Scientist: A phenylalanine stands out on a loop of our target, a flowering-plant glutathione peroxidase, with a tryptophan a little farther along.

The target sequence is: MQDIEGNDVSLSQFTGKVLLIVNVASKCGLTHGNYKELNILYAKYKAKGFEILAFPCNQFGSQEPGTDAEIKETVCTTFKAEFPVFGKIEVNGNNAAPLYKFLKEQKGGLFGDSIKWNFAKFLVDKQGNVVDRYAPTTSPLEIEKDIEKLLASA

The starting binder, a three-helix minibinder, is: SPPLKFFLTGLYIYDKAEKALKKYRKKYPRKAIYIALKALKKVMEAIAKEFAKRFPDEILLENFEKMIEDIDKLAKKYQ

Here is the predicted structure of the unmutated complex.
């Protein structure tokens, strides 16, 4: 898996943390609200062992068209994200990133496991279990109670 | 944007129905679940038809059609 600068990154560095994994896009009507609320969650819970992993994806309405460098610039300057934003990936189809194949296998929906739009979310506990999946229509702050529960558990 | 807001309302209905079915599918007879899925399919088809009438957005319409297909596949398992 690669960060937005193209460096290989092992998920093992996030072992022991509660993770919120989100597919993101810069040109979506959901973008500003999601980044704002993700920043709120990150500021509040980072020091308590919470991490947000954001994966740019162009598969939904072509709303993340830029290069990784352009995306990094926008994320840093416009959305001011301080959580990790990775290099652009696919989340559905034969070329889906291995992480997303795993997440979907662990928390598929009753109707199927495909990602439906930008800003779908997966919640991972401190032991690496995928404990929940949230639709794009679920705002980051709506997930806060679930994050607190996982952070409070040993 | 109006097409996205309309689509997200449809996705919200789809997600809520999925969560309800996940919670209740083992508590009710298979036939009742089948009837509920057929009804949901009709609701989603009506929403997609209204979307297509109002908006020339093929990408969002295709996403509606995938949701309907997912519902139909599950319904066949309960038939």
């Amino acid at each position: 898996m690669q960060d937005i600068e193209g460096n290989d990154v092992s998920l093992s560095q996030f072992t022991g943390k509660v993770l919120l994994i989100v597919n993101v896009a810069s040109k979506c009507g959901l973008t500003h609200g999601n980044y704002k609320e993700l920043n709120i969650l990150y500021a509040k819970y980072k020091a308590k062992g919470f991490e947000i992993l954001a994966f740019p994806c162009n598969q939904f309405g072509s709303q993340e068209p830029g290069t990784d460098a352009e995306i990094k610039e926008t994320v840093c300057t416009t959305f001011k994200a301080e959580f990790p934003v990775f290099g652009k990936i696919e989340v559905n189809g034969n070329n889906a990133a291995p992480l997303y194949k795993f997440l979907k296998e662990q928390k598929g929906g009753l109707f199927g496991d495909s990602i439906k739009w930008n800003f779908a979310k997966f919640l991972v506990d401190k032991q690496g279990n995928v404990v929940d999946r949230y639709a794009p229509t679920t705002s980051p702050l709506e997930i806060e109670k679930d994050i607190e529960k996982l952070l409070a558990s040993a | 944007s109006p097409p996205l807001k309309f689509f997200l309302t449809g996705l919200y209905i789809y997600d809520k129905a999925e969560k309800a079915l996940k919670k209740y599918r083992k508590k009710y007879p298979r036939k009742a679940i089948y009837i509920a899925l057929k009804a949901l399919k009709k609701v989603m088809e009506a929403i997609a038809k209204e979307f297509a009438k109002r908006f020339p957005d093929e990408i969002l319409l295709e996403n509606f059609e995938k949701m309907i297909e997912d519902i139909d596949k599950l319904a066949k398992k309960y038939q």

How do they meet?

Colleague: That phenylalanine, target F111, touches all three binder helices, while target W117 meets the first and third. Every structure here is modelled, and every effect on binding is a computed judgment of the interface, not a measurement.

Scientist: What does the replacement L11D in the binder's first helix do?

Colleague: It is predicted to diminish binding sharply. The leucine rests against target K116 and P136, whereas the aspartate version has no reliable docked position. Burying a charge here is probably costly, even near a lysine. L11 stays.

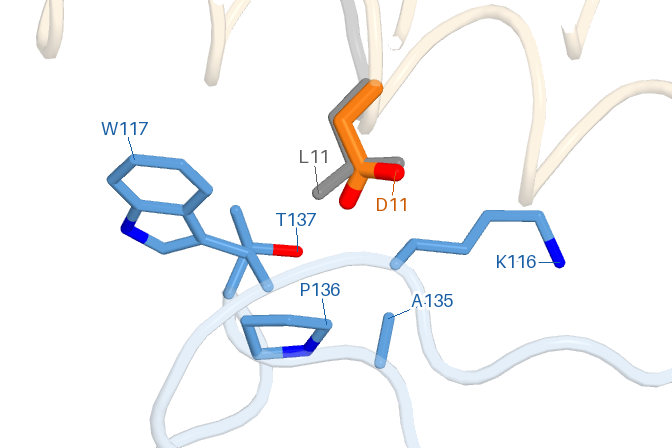
L11D near target K116, W117 and P136, with the old side chain gray, the new one orange and target residues blue. These views use one predicted model apiece and draw its polar contacts as dashes; the text goes by what most predictions agree on, which may be fewer bonds.

Scientist: And Y14F, in the same helix?

Colleague: That is predicted to boost binding, and it becomes the running best. Either ring lies against target F111 and K116, so this greasy spot may have little use for a hydroxyl. Elsewhere, binder D15 gains a hydrogen bond to the target's T137 backbone and binder L11 trades P136 for W117, while binder L4 eases away from W117 and E18 from G109.

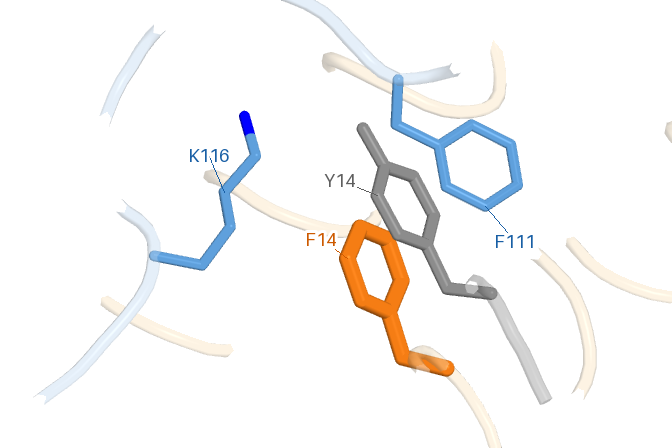
Y14F beside target F111 and K116.

Scientist: What about L4D, near the start of that helix?

Colleague: It is computed to be strongly favorable and joins Y14F in the running best. The leucine only grazes target C28, G29, Q63 and W117, and the aspartate just brushes Q63, so contacts hardly explain the gain. Aspartate may suit an exposed position, and negative charge often stabilizes a helix's first turn.

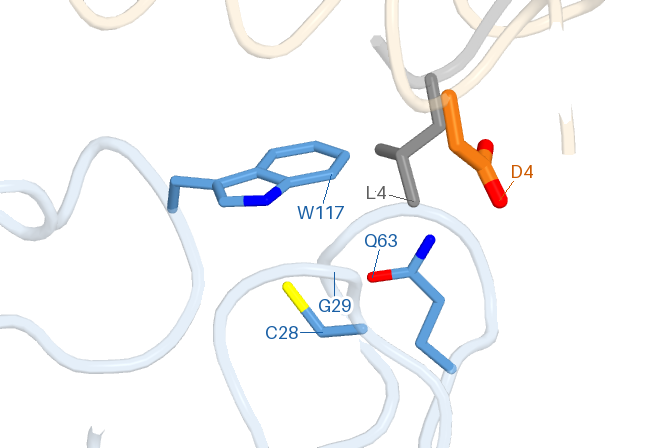
L4D with target C28, G29, Q63 and W117.

Scientist: How does E18W+L74Y fare, across the first and third helices?

Colleague: The pair is predicted to diminish binding greatly and is dropped. Tryptophan reaches more of the target, adding G109, R133 and A135, but loses the glutamate's hydrogen bond to the L110 backbone. Tyrosine meets target L110 and F111 as leucine does, and binder K22 gains a salt bridge to target D132. The lost bond or crowding could be responsible, but neither replacement can be singled out.

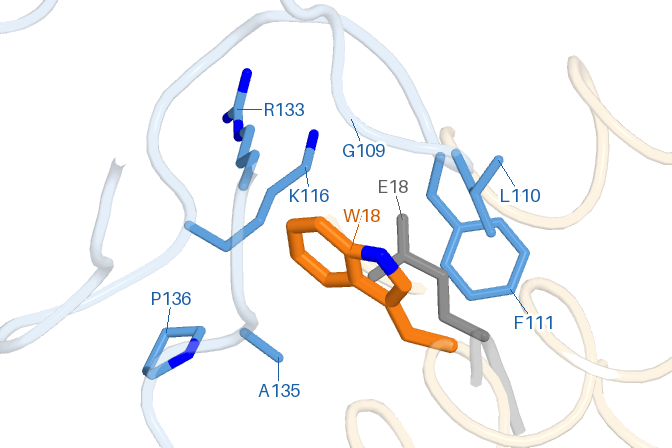
E18W among target G109, L110, F111, R133 and A135.

Scientist: And N63E+D70N, both in the third helix?

Colleague: This step is computed to be unfavorable, so the running best stands. Binder position 63 still touches target W117, and position 70 still touches F111, but the salt bridge from D70 to target K116 disappears. That is a plausible cause, though the new charge beside the tryptophan could also contribute.

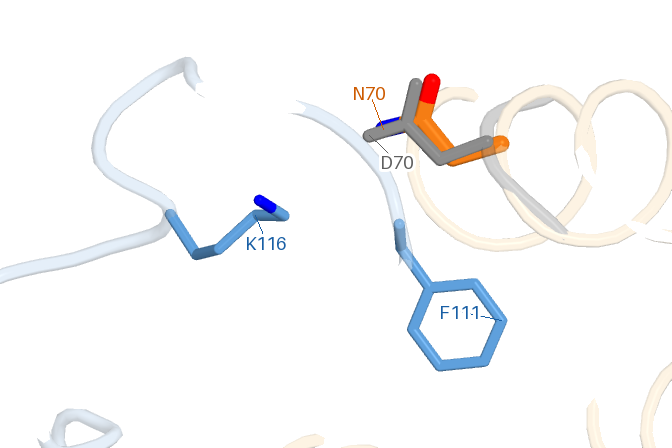
D70N beside target F111 and K116.

Scientist: What happens with E18Q?

Colleague: Predicted binding is essentially unchanged, and E18 stays. Glutamine gives up the packing against target L110 but keeps the hydrogen bond to its backbone and adds one to that of F111. This suggests the loop can do without a charged partner if it has a polar one.

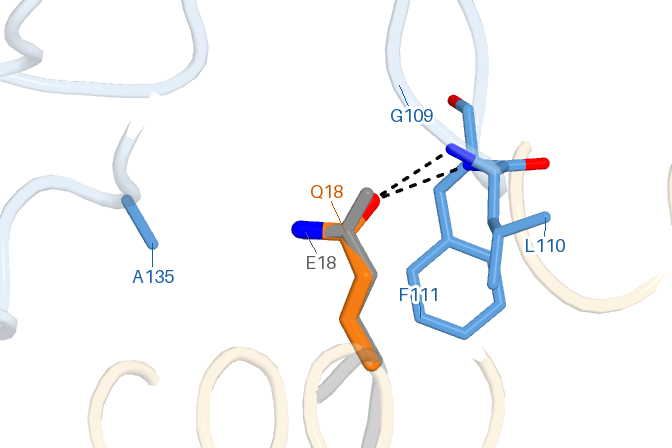
E18Q near target G109, L110 and F111.

Scientist: And F7M, also in the first helix?

Colleague: It is computed to be neutral and is not kept. Methionine leans on target W117 as phenylalanine does, so a flexible hydrophobic chain seems to serve as well as a ring. Binder D4 also picks up a hydrogen bond to the target's G29 backbone, with no overall gain.

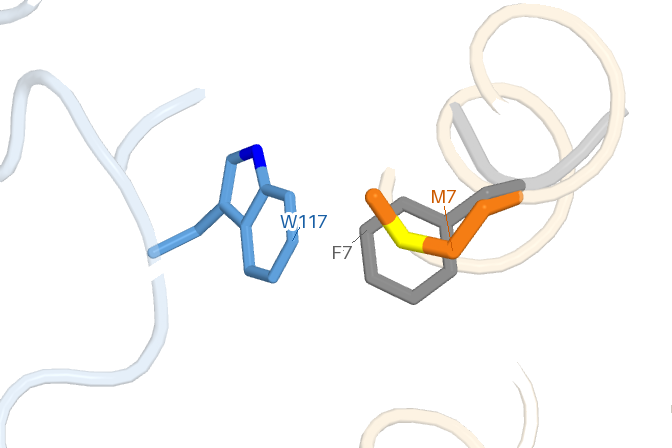
F7M next to target W117.

Scientist: What does L37A do in the second helix?

Colleague: Little change in binding is predicted, and L37 remains. The leucine touches target F111, while alanine makes no lasting contact. The other binder side chains around that ring probably cover it well enough.

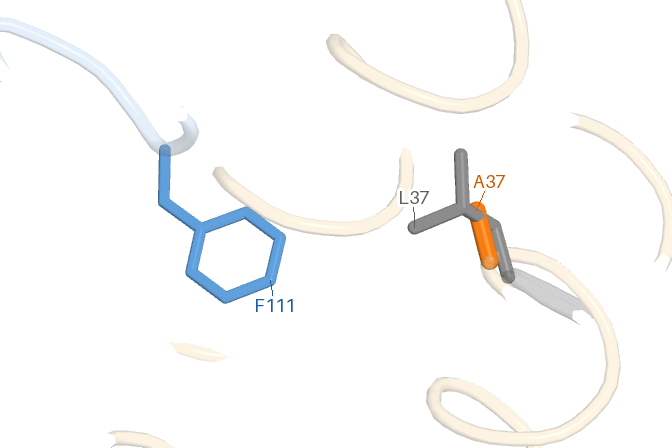
L37A near target F111.

Scientist: How about L8E, back in the first helix?

Colleague: The computed effect is neutral, so L8 is retained. Leucine sits against target G29 and L30. Glutamate gives up L30 but hydrogen-bonds to the G29 backbone, perhaps an even trade at the edge of the site.

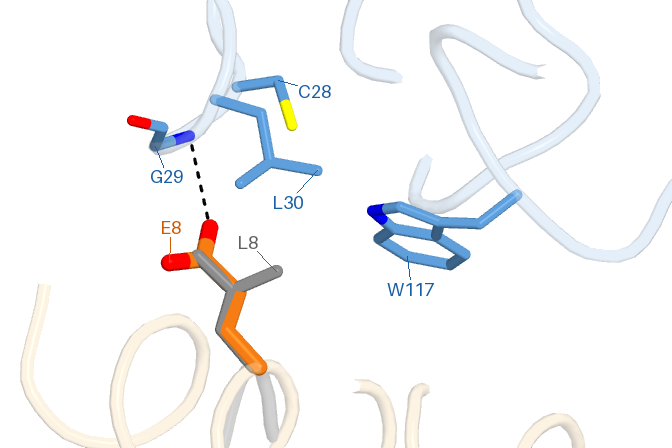
L8E with target C28, G29, L30 and W117.

Scientist: And I59P+L60A, early in the third helix?

Colleague: Together they are predicted to boost binding, and both enter the running best. Proline touches target G61, where the isoleucine has no stable contact by this point, and alanine keeps the leucine's contact with W117. Binder D4 gains the hydrogen bond to the G29 backbone. Less bulk may let the helix settle better, but this step cannot divide the credit.

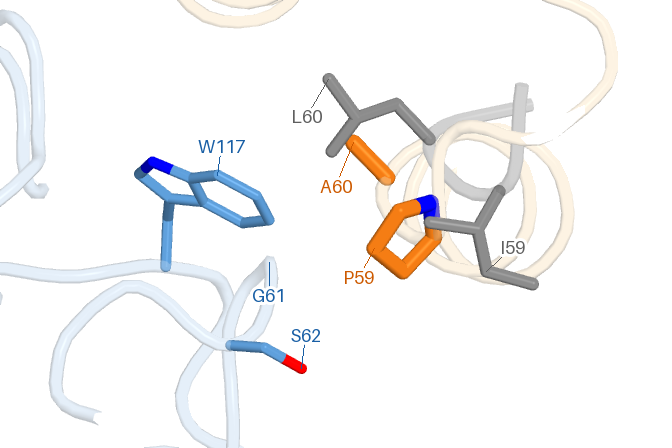
I59P+L60A near target G61, S62 and W117.

Scientist: What does E69K do, farther along that helix?

Colleague: Binding is predicted to stay about level, and E69 is retained. Neither side chain holds a contact with the target, which may be why reversing the charge matters so little. Binder P59 also slips off target G61 with no evident cost.

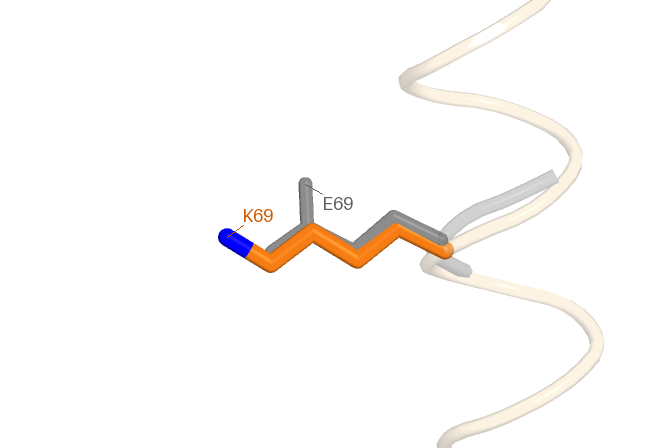
E69K, with no target residue close enough to be drawn.

Scientist: And P59R?

Colleague: That is computed to be neutral, so the proline stays. Arginine loses the contact with target G61, and binder A60 comes away from W117. The earlier gain therefore seems to require neither those contacts nor proline itself.

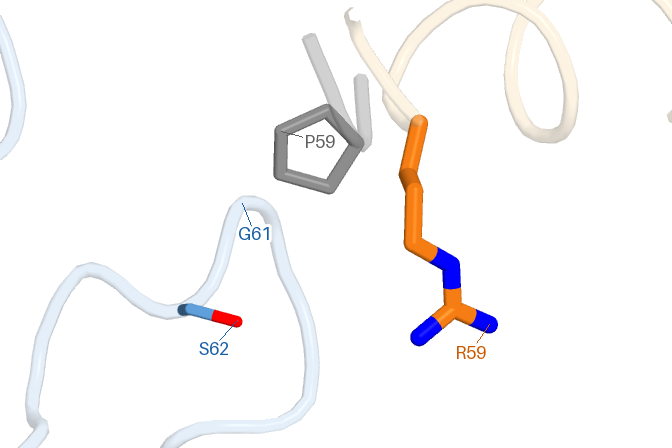
P59R beside target G61 and S62.

Scientist: What about A52G+N63Q, in the second and third helices?

Colleague: No real shift in binding is predicted, and neither is carried forward. Binder position 52 has no lasting target contact either way. The longer glutamine still meets target W117 and adds a hydrogen bond to the K116 backbone, though glycine, which tends to loosen helices, could mask a benefit.

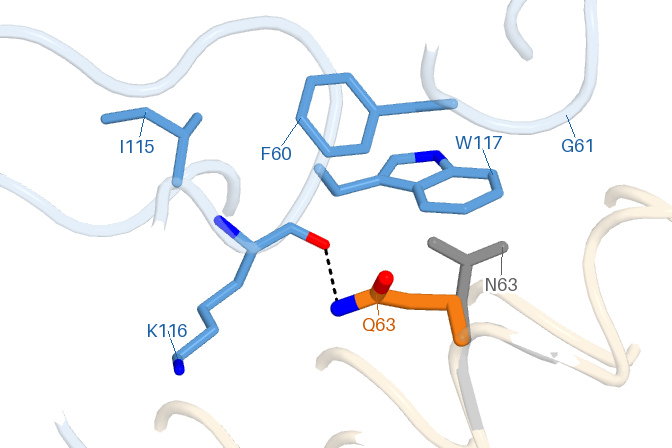
N63Q near target F60, G61, K116 and W117.

Scientist: How does K22R in the first helix fare?

Colleague: It is computed to be neutral, and K22 stays. Both side chains lie along target L110, and arginine adds a hydrogen bond to the G108 backbone. A bond at the rim may gain little over one to water.

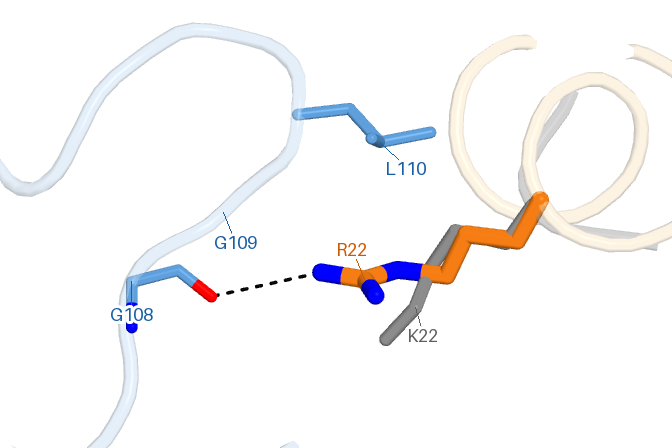
K22R beside target G108, G109 and L110.

Scientist: And D15L+E18L, in that same helix?

Colleague: This step is computed to be strongly unfavorable and is set aside. L15 still touches target A135 and T137 but loses the aspartate's hydrogen bonds to the T137 backbone and side chain. L18 keeps F111 but loses L110 and its backbone bond, and binder L11 drifts from T137. Leucine probably leaves these polar target groups without partners, though each replacement's share is unknown.

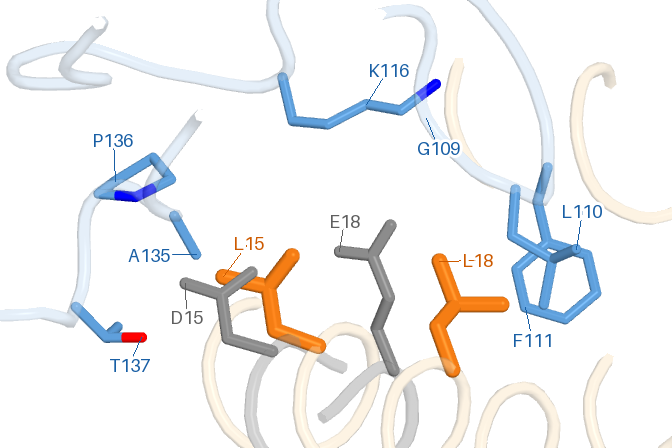
D15L+E18L near target L110, F111, A135 and T137.

Scientist: What does N63Q do by itself?

Colleague: Predicted binding hardly moves, so N63 stays. Glutamine again keeps the contact with target W117 and bonds to the K116 backbone. With no glycine involved, that extra bond still appears to bring no net benefit.

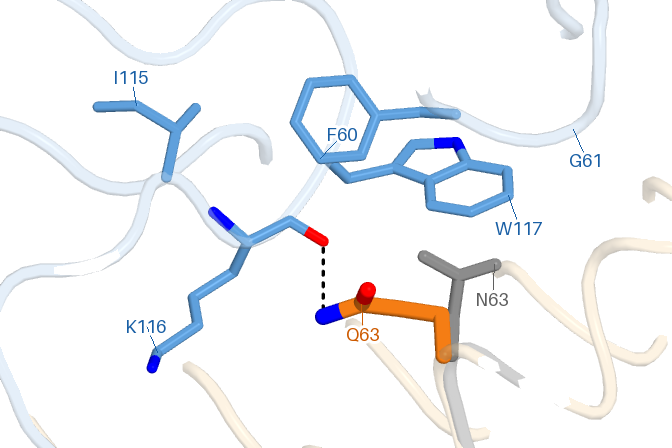
N63Q alone, with target F60, G61, K116 and W117.

Scientist: Which design is best overall?

Colleague: The one carrying L4D+Y14F+I59P+L60A. It is predicted to bind far better than the start, with a confidently modelled interface in which binder D4 hydrogen-bonds to target Q63 and the G29 backbone.

Its sequence is: SPPDKFFLTGLYIFDKAEKALKKYRKKYPRKAIYIALKALKKVMEAIAKEFAKRFPDEPALENFEKMIEDIDKLAKKYQ

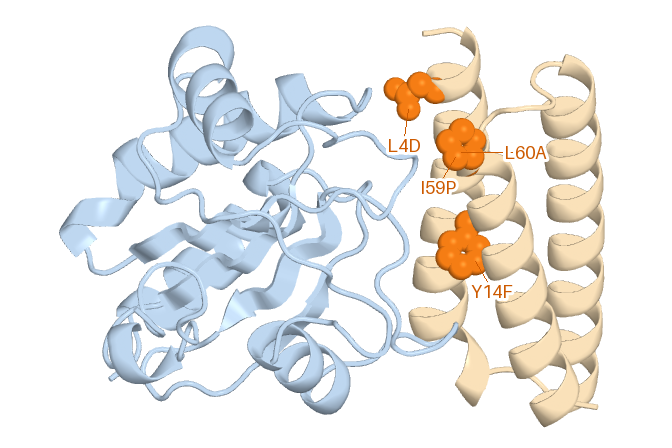
The final complex, with the target pale blue, the binder pale orange and side chains that differ from the start as orange spheres.

Scientist: So what does this target want from a binder?

Colleague: The predictions favor hydrophobic cover for its exposed rings, bordered by polar partners. Target F111 and its neighbor L110 are cradled by binder F14, L21, L40, I71 and L74, with phenylalanine preferred to tyrosine at 14. Target W117 is met by leucine at 11 and by phenylalanine or methionine at 7.

The favored polar set is aspartate at 15 for target T137, glutamate or glutamine at 18 for the L110 backbone, and aspartate at 70 for K116, although the evidence for needing them comes from paired replacements. Aspartate is strongly preferred to leucine at 4, and P59 with A60 is favored over the original pair. Binder positions 8, 22, 37 and 69 tolerate the replacements tried.

The predictions argue against aspartate at 11, leucines at both 15 and 18, large rings at both 18 and 74, and N63E combined with D70N. They also give little reason to chase extra hydrogen bonds at the rim.